# Minibinder replacements against a molybdenum cofactor guanylyltransferase

The surface covered by this 63-residue minibinder comprised a helix, the loop after it and a neighboring strand of a molybdenum cofactor guanylyltransferase from Holophagaceae. The binder laid its first helix against the target's helix and loop, and paired its third strand with the target's strand.

Target sequence: MKAGLLLLSGGSGTRMGAPKHALAHPGGGSWGGHLVRVFATVFPNGPVQVLGDPLPDHPDLPCLEDPREGPAVALRTWAGLESPAQVDHWWIVACDQVRWTPQRLRAWARVGEASDPRSSFWVMALHGGHLQPLGGWLPDGFRPQLAASTERSLHALASRLPHLAIQSDGAEWLDVDTPGERQVWERELS

Starting binder: MDDLAREIADNLEELFEEEDDEDGPYTVRSIEIERIDDDDDPYYLIRIYFENGSWLEVRQPVQ

In silico complex, binder last:
Amino acid sequence: MKAGLLLLSGGSGTRMGAPKHALAHPGGGSWGGHLVRVFATVFPNGPVQVLGDPLPDHPDLPCLEDPREGPAVALRTWAGLESPAQVDHWWIVACDQVRWTPQRLRAWARVGEASDPRSSFWVMALHGGHLQPLGGWLPDGFRPQLAASTERSLHALASRLPHLAIQSDGAEWLDVDTPGERQVWERELS
Amino acid sequence: MDDLAREIADNLEELFEEEDDEDGPYTVRSIEIERIDDDDDPYYLIRIYFENGSWLEVRQPVQ
């Protein structure tokens, strides 16, 4: 699998009191920086694109324009940009999906490659009965459909595109949206 | 039967048998493919059952 990282860094972080991409990670750096390091451990030569605000611990990563109209509109804008030649699939992930580890991403990549031999599907988890477009494998070849879409909801956009639904019970699909959830997650790390 | 659903099932079986050779936790017990005829959205349900009682499930839409 020729993978890239598409990191969504456009949220305001209102419920957390600060932008989530820049929150301090217990292992060092920012929440966004953690996901960059997870990805780079598994795909050391994979390109990284930050959609929205730059990461404090990775200022040299390319930051692409986010219109601030939600992730579906952000993807539409991204899809209009020139494609790098070495990416078949994008790991599309939000900064608040902080539970990912290199071991979990490596396993997910192997399942994604085995399940999508023709590179024809957005590979999504089904977690707790709910599709997870974020954390999934987005084919680079979906750019024409994404650029043409008028959907404003990420869930509506993802549901209308060809996708696989793969049952996964892993904790990596749980995001962290509130200070209480942050306390729970940080306690699990100890 | 859709040739793609069989290909996905075969790929997943091979993946987990390879990991089992490396002291992986999962030995494949069986694989099932079932066509689900939803009104507007038919799909293949691909299930991998492991000897430890766990399973993996993939929903692949009918083309």
């Amino acid at each position: 699998m020729k993978a890239g990282l598409l990191l969504l860094s456009g949220g305001s972080g209102t419920r957390m009191g600060a932008p989530k991409h820049a929150l301090a990670h217990p292992g060092g750096g920012s929440w966004g920086g953690h996901l960059v390091r997870v990805f780079a451990t598994v795909f050391p030569n994979g390109p990284v694109q930050v959609l929205g605000d730059p990461l404090p611990d990775h200022p040299d990563l390319p930051c692409l324009e986010d219109p601030r109209e939600g992730p579906a509109v952000a993807l539409r804008t991204w899809a209009g940009l020139e494609s790098p030649a070495q990416v078949d699939h994008w790991w599309i992930v939000a900064c608040d999906q902080v539970r990912w580890t290199p071991q979990r991403l490596r396993a997910w990549a192997r399942v994604g490659e085995a399940s999508d031999p023709r590179s024809s599907f957005w590979v999504m988890a089904l977690h707790g009965g709910h599709l997870q477009p974020l954390g999934g494998w987005l084919p680079d070849g979906f750019r024409p459909q994404l650029a043409a879409s008028t959907e404003r909801s990420l869930h509506a956009l993802a549901s209308r595109l060809p996708h696989l639904a793969i049952q996964s019970d892993g904790a990596e699909w749980l995001d962290v949206d509130t200070p209480g959830e942050r306390q729970v997650w940080e306690r699990e790390l100890s | 039967m859709d040739d793609l659903a069989r290909e996905i099932a075969d790929n997943l079986e091979e993946l987990f048998e390879e990991e089992d050779d490396e002291d992986g936790p999962y030995t494949v017990r069986s694989i099932e493919i079932e066509r689900i005829d939803d009104d507007d959205d038919p799909y293949y349900l691909i299930r991998i059952y492991f000897e430890n009682g766990s399973w993996l499930e993939v929903r692949q839409p009918v083309q």

All structures and binding outcomes here were computed predictions, not measurements. Each mutant was made from, and compared with, the best design so far, called the parent sequence.

## I8V/E57D

Our model estimated that I8V/E57D boosted binding. Both replacements shortened a side chain while preserving its chemistry. Binder Val8, in the first helix, still rested on target Ser115 and Pro117, and Asp57, in the third strand, kept the backbone hydrogen bond to target Gln167. These contacts did not explain the gain. The mutant became the parent sequence.

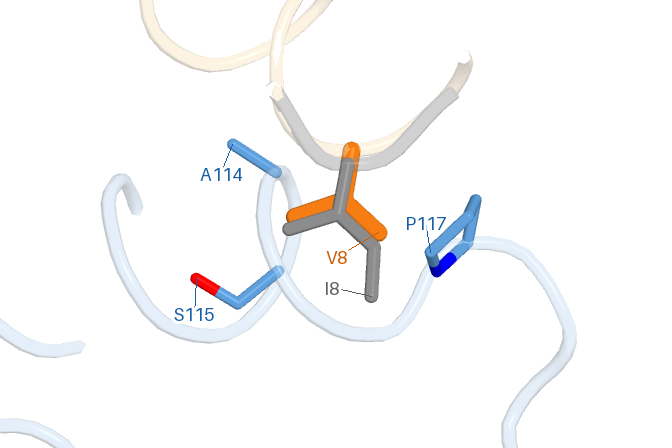
I8V beside target Ala114, Ser115 and Pro117, with the old side chain gray, the new one orange and target residues blue. The close-ups each come from a single predicted structure, whose polar contacts are dashed; some don't hold up in repeat predictions, and the text doesn't count them.

## E19Y/D57E

Carrying E19Y/D57E, the binder was predicted to attach less firmly. Its loop residue Glu19 had formed a salt bridge with target Arg110, whereas the uncharged tyrosine only grazed target Ala107. Binder position 57 kept its backbone bond, so the lost charge pair was a plausible cause.

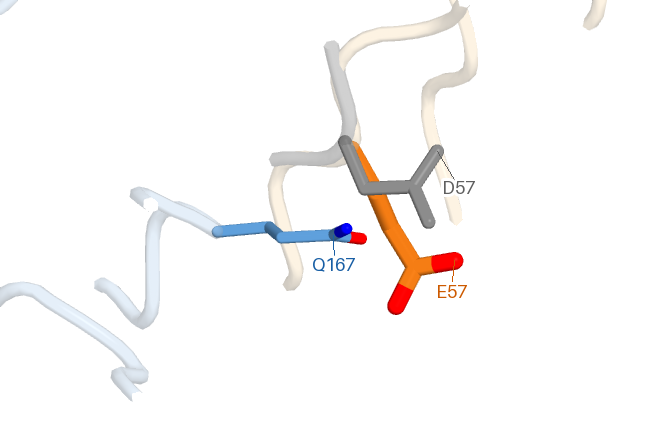
D57E beside target Gln167.

## R59K/Q63N

R59K/Q63N left the design a weaker binder in the model. Like arginine, binder Lys59 lay against target Ala165 and bonded to its backbone, while the binder's last residue made no lasting contact in either form. Neither site showed an evident reason for the decline.

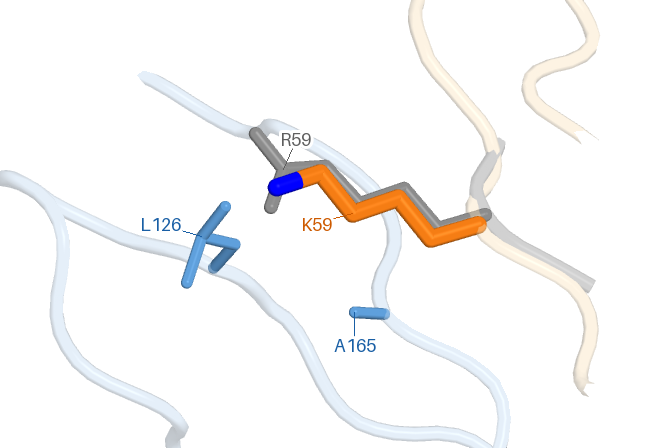
R59K beside target Leu126 and Ala165.

## L15I/D57E

Our model estimated that L15I/D57E diminished binding. Binder Ile15 retained target Arg110 and Val111 and added Ala114, while packing along the third strand was rearranged. Isoleucine's β-branch generally suits helices less well than leucine does, but the two replacements could not be separated.

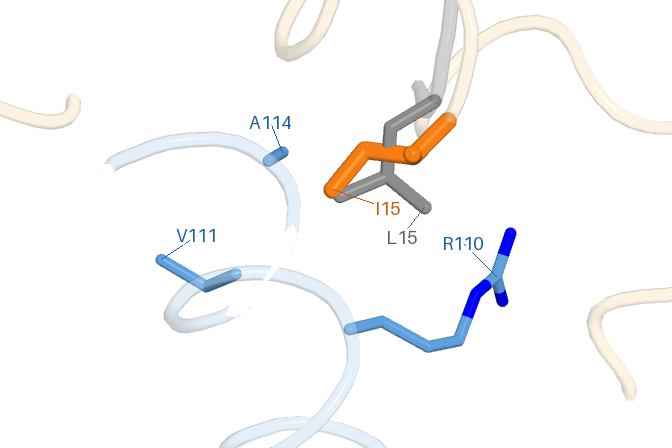
L15I beside target Arg110, Val111 and Ala114.

## L4A/E19V

With L4A/E19V, the binder was expected to attach far less firmly, and it could not be placed reliably. Binder Leu4 had covered target Pro117, Arg118 and Phe121, and Glu19 had paired with target Arg110. Shrinking a hydrophobic anchor while removing a salt bridge probably loosened both ends of the helix.

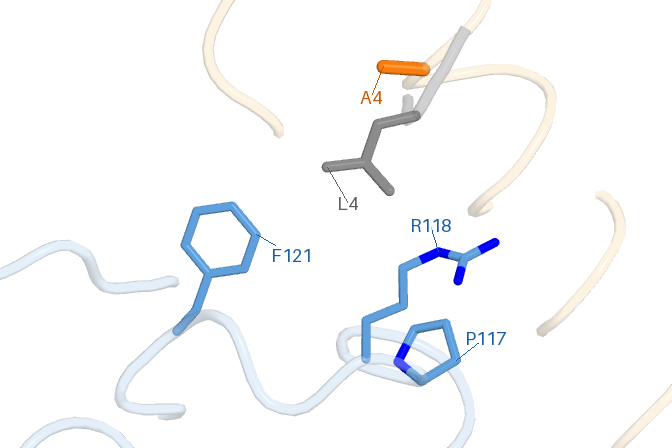
L4A beside target Pro117, Arg118 and Phe121.

## E32T/R59L

E32T/R59L made the design a stronger predicted binder. Position 32, in the binder's first strand, had no stable target contact before or after. Binder Leu59 kept the backbone bond to target Ala165 but stopped packing against it, and Pro61 took over from Gln60 against target Leu164. The contacts offered no clear explanation, although threonine generally suits strands. Both replacements were carried forward.

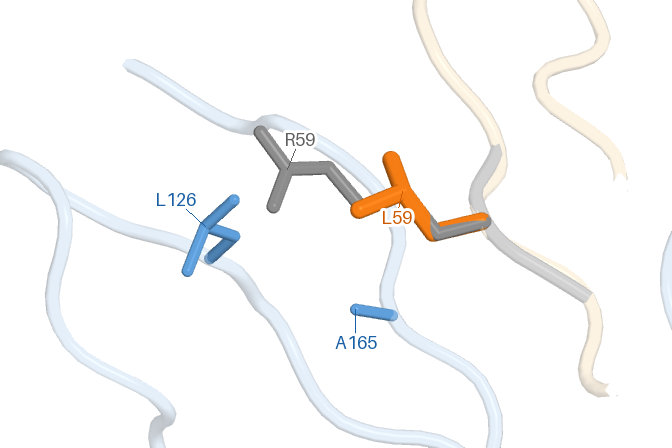
R59L beside target Leu126 and Ala165.

## E7A/D57E

Our model estimated that E7A/D57E sharply diminished binding, and it found no dependable bound arrangement. Binder Glu7 had leaned on target Pro117 and formed a salt bridge with Arg118. Alanine lacks both the reach and the charge, which may explain the loss, though D57E could have contributed.

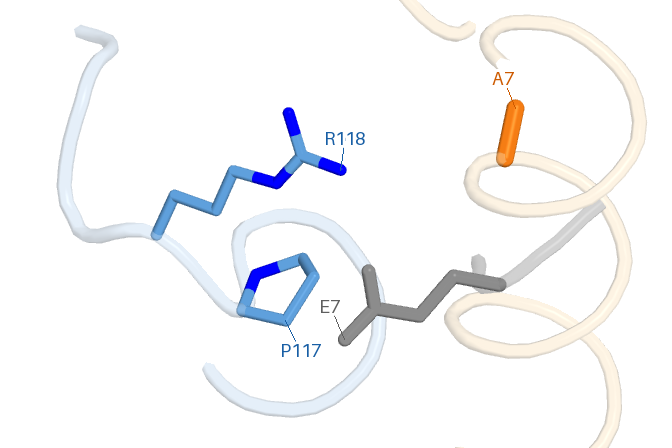
E7A, overlaid on the parent sequence's pose, beside target Pro117 and Arg118.

## L12V

Carrying L12V alone, the binder was predicted to attach far less firmly. Its Val12 still touched target Ala114, but the binder shifted, losing packing on target Val111, Arg118 and Phe121. New contacts, including a salt bridge from binder Asp23 to target Arg110, did not compensate. Leucine's greater length and helix preference probably helped seat the first helix.

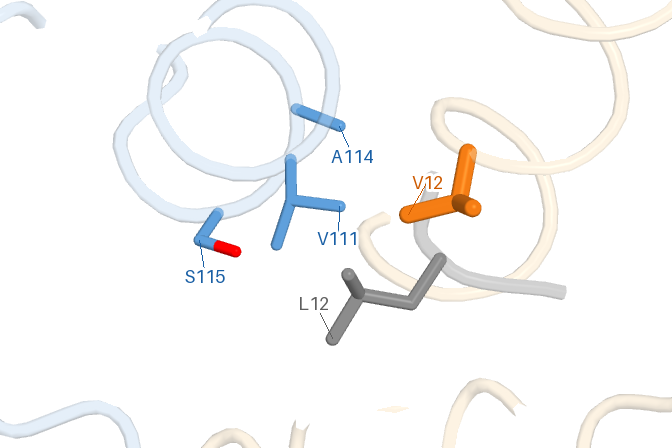
L12V beside target Val111, Ala114 and Ser115.

## P61F

P61F left the design a stronger binder in the model. Binder Pro61 had touched target Phe121, His163 and Leu164, and phenylalanine kept only His163. Elsewhere, however, binder Phe16 and Tyr26 reached target Trp173, and binder Trp55 met target Gln167. Proline constrains the backbone and lacks an amide hydrogen, so replacing it may have let the strand settle better. P61F joined the parent sequence.

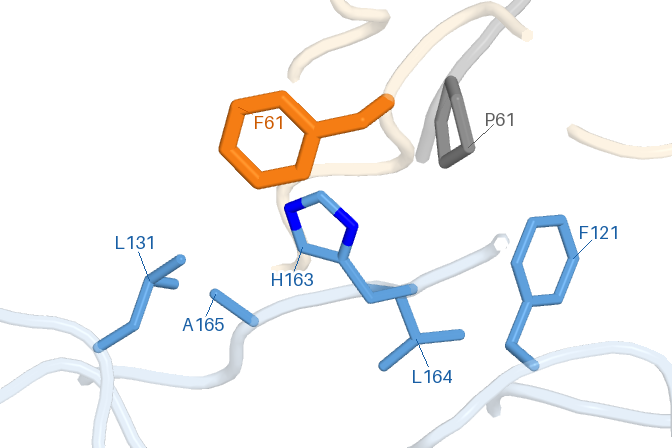
P61F beside target Phe121, Leu131, His163, Leu164 and Ala165.

## L4E/L15W

Our model estimated that L4E/L15W greatly diminished binding, leaving the binder's placement uncertain. Glutamate put a charge where binder Leu4 had packed against target Pro117, Arg118 and Phe121. Tryptophan added bulk where binder Leu15 had fitted against target Arg110 and Val111. Either could have disrupted the helix face.

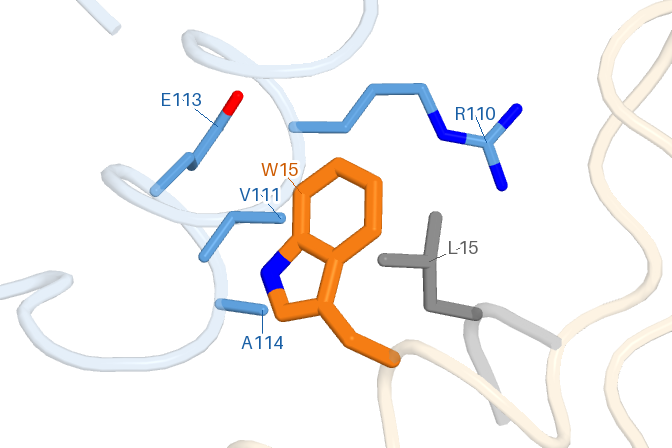
L15W beside target Arg110, Val111, Glu113 and Ala114.

## W55K/F61Y

With W55K/F61Y, the binder was expected to attach less firmly. Its Trp55 had lain across target Gln167, Ser168 and Asp169, hydrogen bonding to the last, whereas lysine held no persistent contact. The packing on target Trp173 also disappeared. Binder Tyr61 gained a backbone bond to target His163, so losing the broad tryptophan ring seemed the likelier cause.

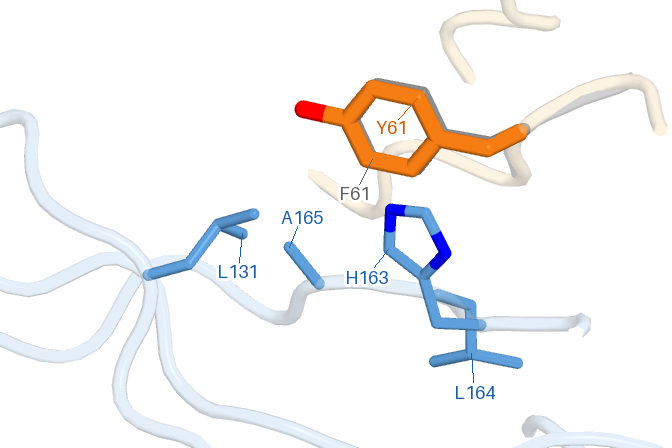
F61Y beside target Leu131, His163, Leu164 and Ala165.

## F16L/L59A

F16L/L59A left the design a much weaker predicted binder. Binder Leu16 lost phenylalanine's contact with target Trp173. Binder Ala59 merely brushed target Leu164, giving up the backbone bond to Ala165 and the packing on Gln167. The binder moved, and its Trp55 lost a backbone bond to target Asp169, suggesting that the smaller side chains together undermined the strand pairing.

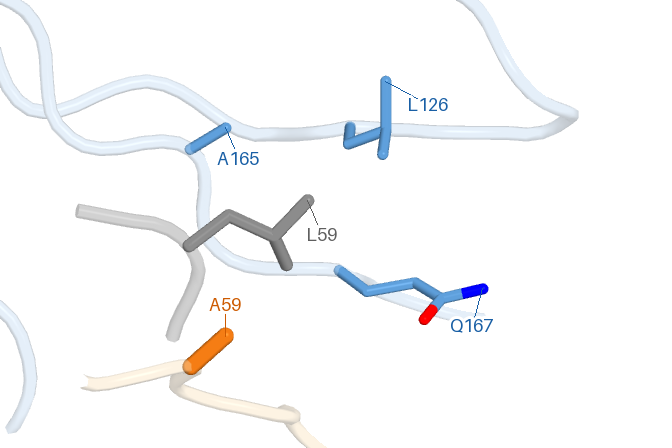
L59A beside target Leu126, Ala165 and Gln167.

## N11G/L56F

Our model estimated that N11G/L56F boosted binding. Binder Leu56 had contacted target Ile166, Trp173 and Leu174. Phenylalanine instead spanned the target's helix (Arg104, Ala107, Trp108, Val111) and strand (Ile166, Ser168). Binder Gly11 lost asparagine's hydrogen bond to the backbone of target Ala114 and hardly touched that residue.

The binder shifted, bringing its Leu12, Leu15 and Phe16 onto target Val111, Glu113 and Ala107 respectively, while its Leu4 left target Arg118 and Phe121. The aromatic ring plausibly filled a largely hydrophobic groove, and glycine may have made room for the move, but neither was tested alone. Both entered the parent sequence.

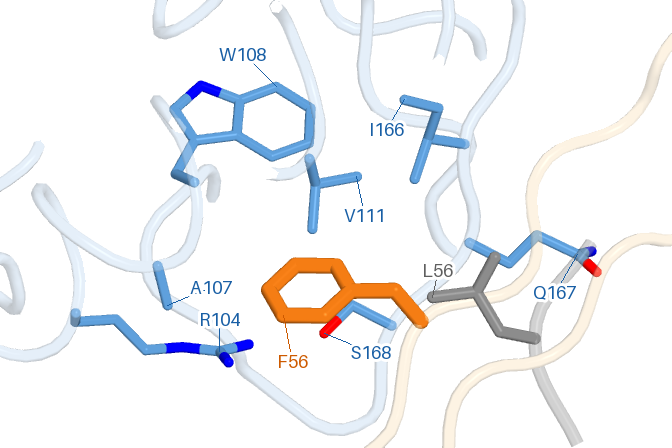
L56F beside target Arg104, Ala107, Trp108, Val111, Ile166, Gln167 and Ser168.

## L59R/Q60M

Carrying L59R/Q60M, the binder was predicted to attach less firmly. Its Arg59 only skimmed target Leu164 and Gln167 and lost the backbone bond to Ala165, while binder position 60 remained without a stable contact. Arginine had supported that bond in the starting design, so its fit apparently depended on the surrounding pose.

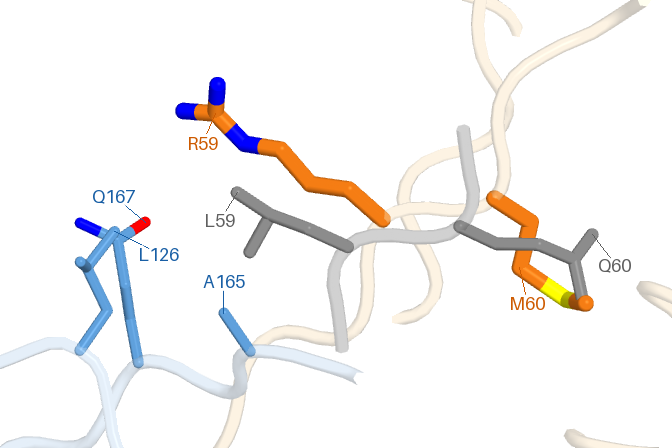
L59R/Q60M beside target Leu126, Ala165 and Gln167.

## V62E/Q63N

V62E/Q63N left the design about an equally good binder in the model. Neither tail position engaged the target consistently before or after, which probably explained why the added charge was tolerated. The parent sequence was retained.

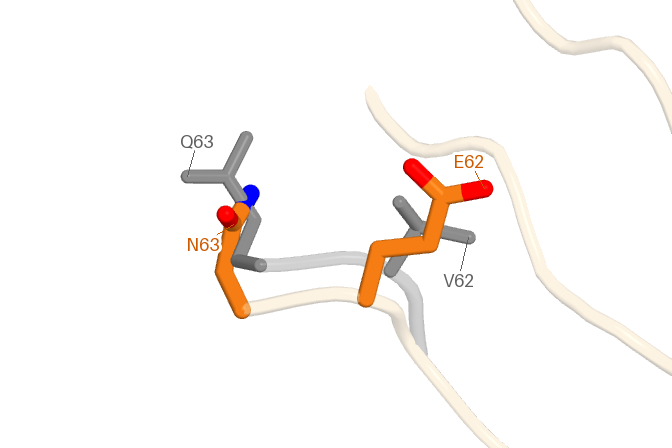
V62E/Q63N, with no target residue near enough to draw.

## Y26F/V58T

Our model estimated that Y26F/V58T diminished binding. In the binder's loop, Phe26 kept target Gln103 and Ala107 and added Arg104. Binder Thr58 gained a hydrogen bond to target Ser115 but exchanged valine's packing on Ile166 for Leu164. Binder Ser54 also lost its bond to target Asp169, and Phe56 left target Ala107. A hydroxyl may have suited valine's nonpolar site poorly, though removing tyrosine's hydroxyl could also have mattered.

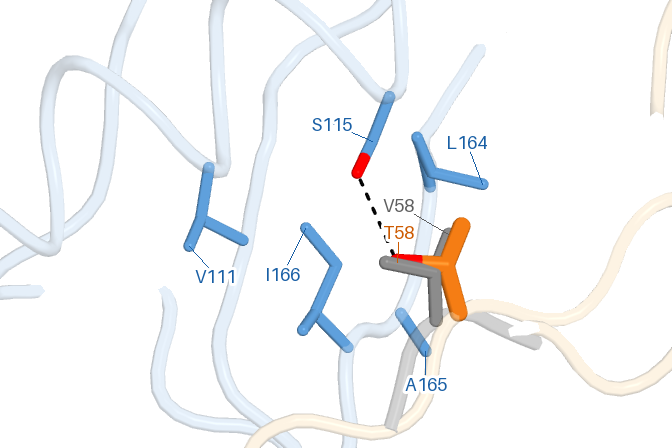
V58T beside target Val111, Ser115, Leu164, Ala165 and Ile166.

## W55T/L59K

With W55T/L59K, the binder was expected to attach far less firmly, and no reliable complex emerged. Binder Trp55 had covered target Gln167 through Asp169, while Leu59 had bonded to target Ala165 and rested on Gln167. A small polar residue and a flexible charged one probably weakened both ends of this pairing.

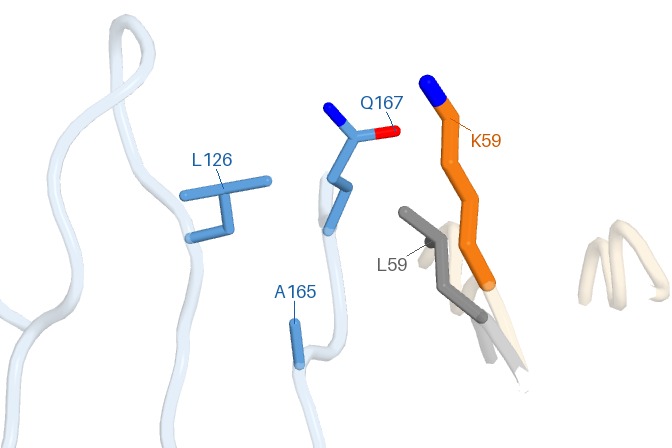
L59K, overlaid on the parent sequence's pose, beside target Leu126, Ala165 and Gln167.

## I8V/N11G/E32T/L56F/E57D/R59L/P61F

The best design overall was the N11G/L56F mutant, which inherited I8V/E57D, E32T/R59L and P61F. It was predicted to bind far better than the starting design, with a confidently modelled interface.

Final binder: MDDLAREVADGLEELFEEEDDEDGPYTVRSITIERIDDDDDPYYLIRIYFENGSWFDVLQFVQ

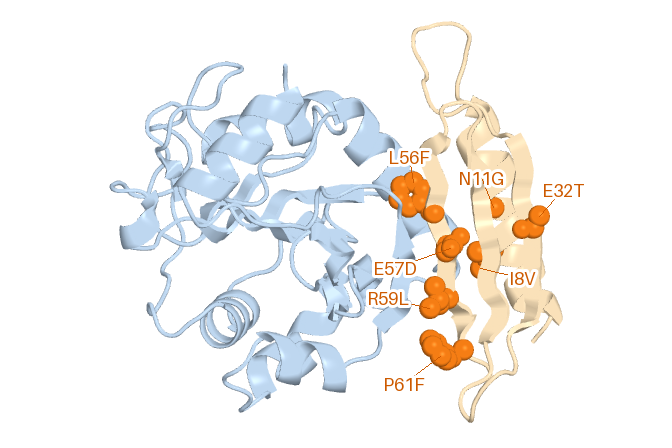
The final complex, with the target pale blue, the binder pale orange and side chains that differ from the start as orange spheres.

## What the target wanted from a binder

The predictions favored a binder strand paired through its backbone at positions 57 and 59 with target Gln167 and Ala165. Its preferred side chains were mostly hydrophobic: Trp55 along the target's strand, Phe56 between the target's helix and strand, Val58 on target Ile166, and leucine at 59. Asp57 accompanied better results than glutamate, though never in isolation. Phenylalanine in place of binder Pro61 was the only gain traced to a single replacement.

On the binder's helix, the predictions favored a nonpolar face of Leu4, Val8, Leu12, Leu15 and Phe16, with acidic Glu7 facing target Arg118. Binder Glu19, paired with target Arg110 in earlier poses, also appeared worth keeping, while the tail tolerated change.

The clearest thing to avoid was valine at binder position 12. With less certainty, because they came in pairs, the predictions also disfavored a small or charged residue at 4 or 59, isoleucine or tryptophan at 15, threonine at 58, and loss of the acid at 7 or the aromatic ring at 16 or 55.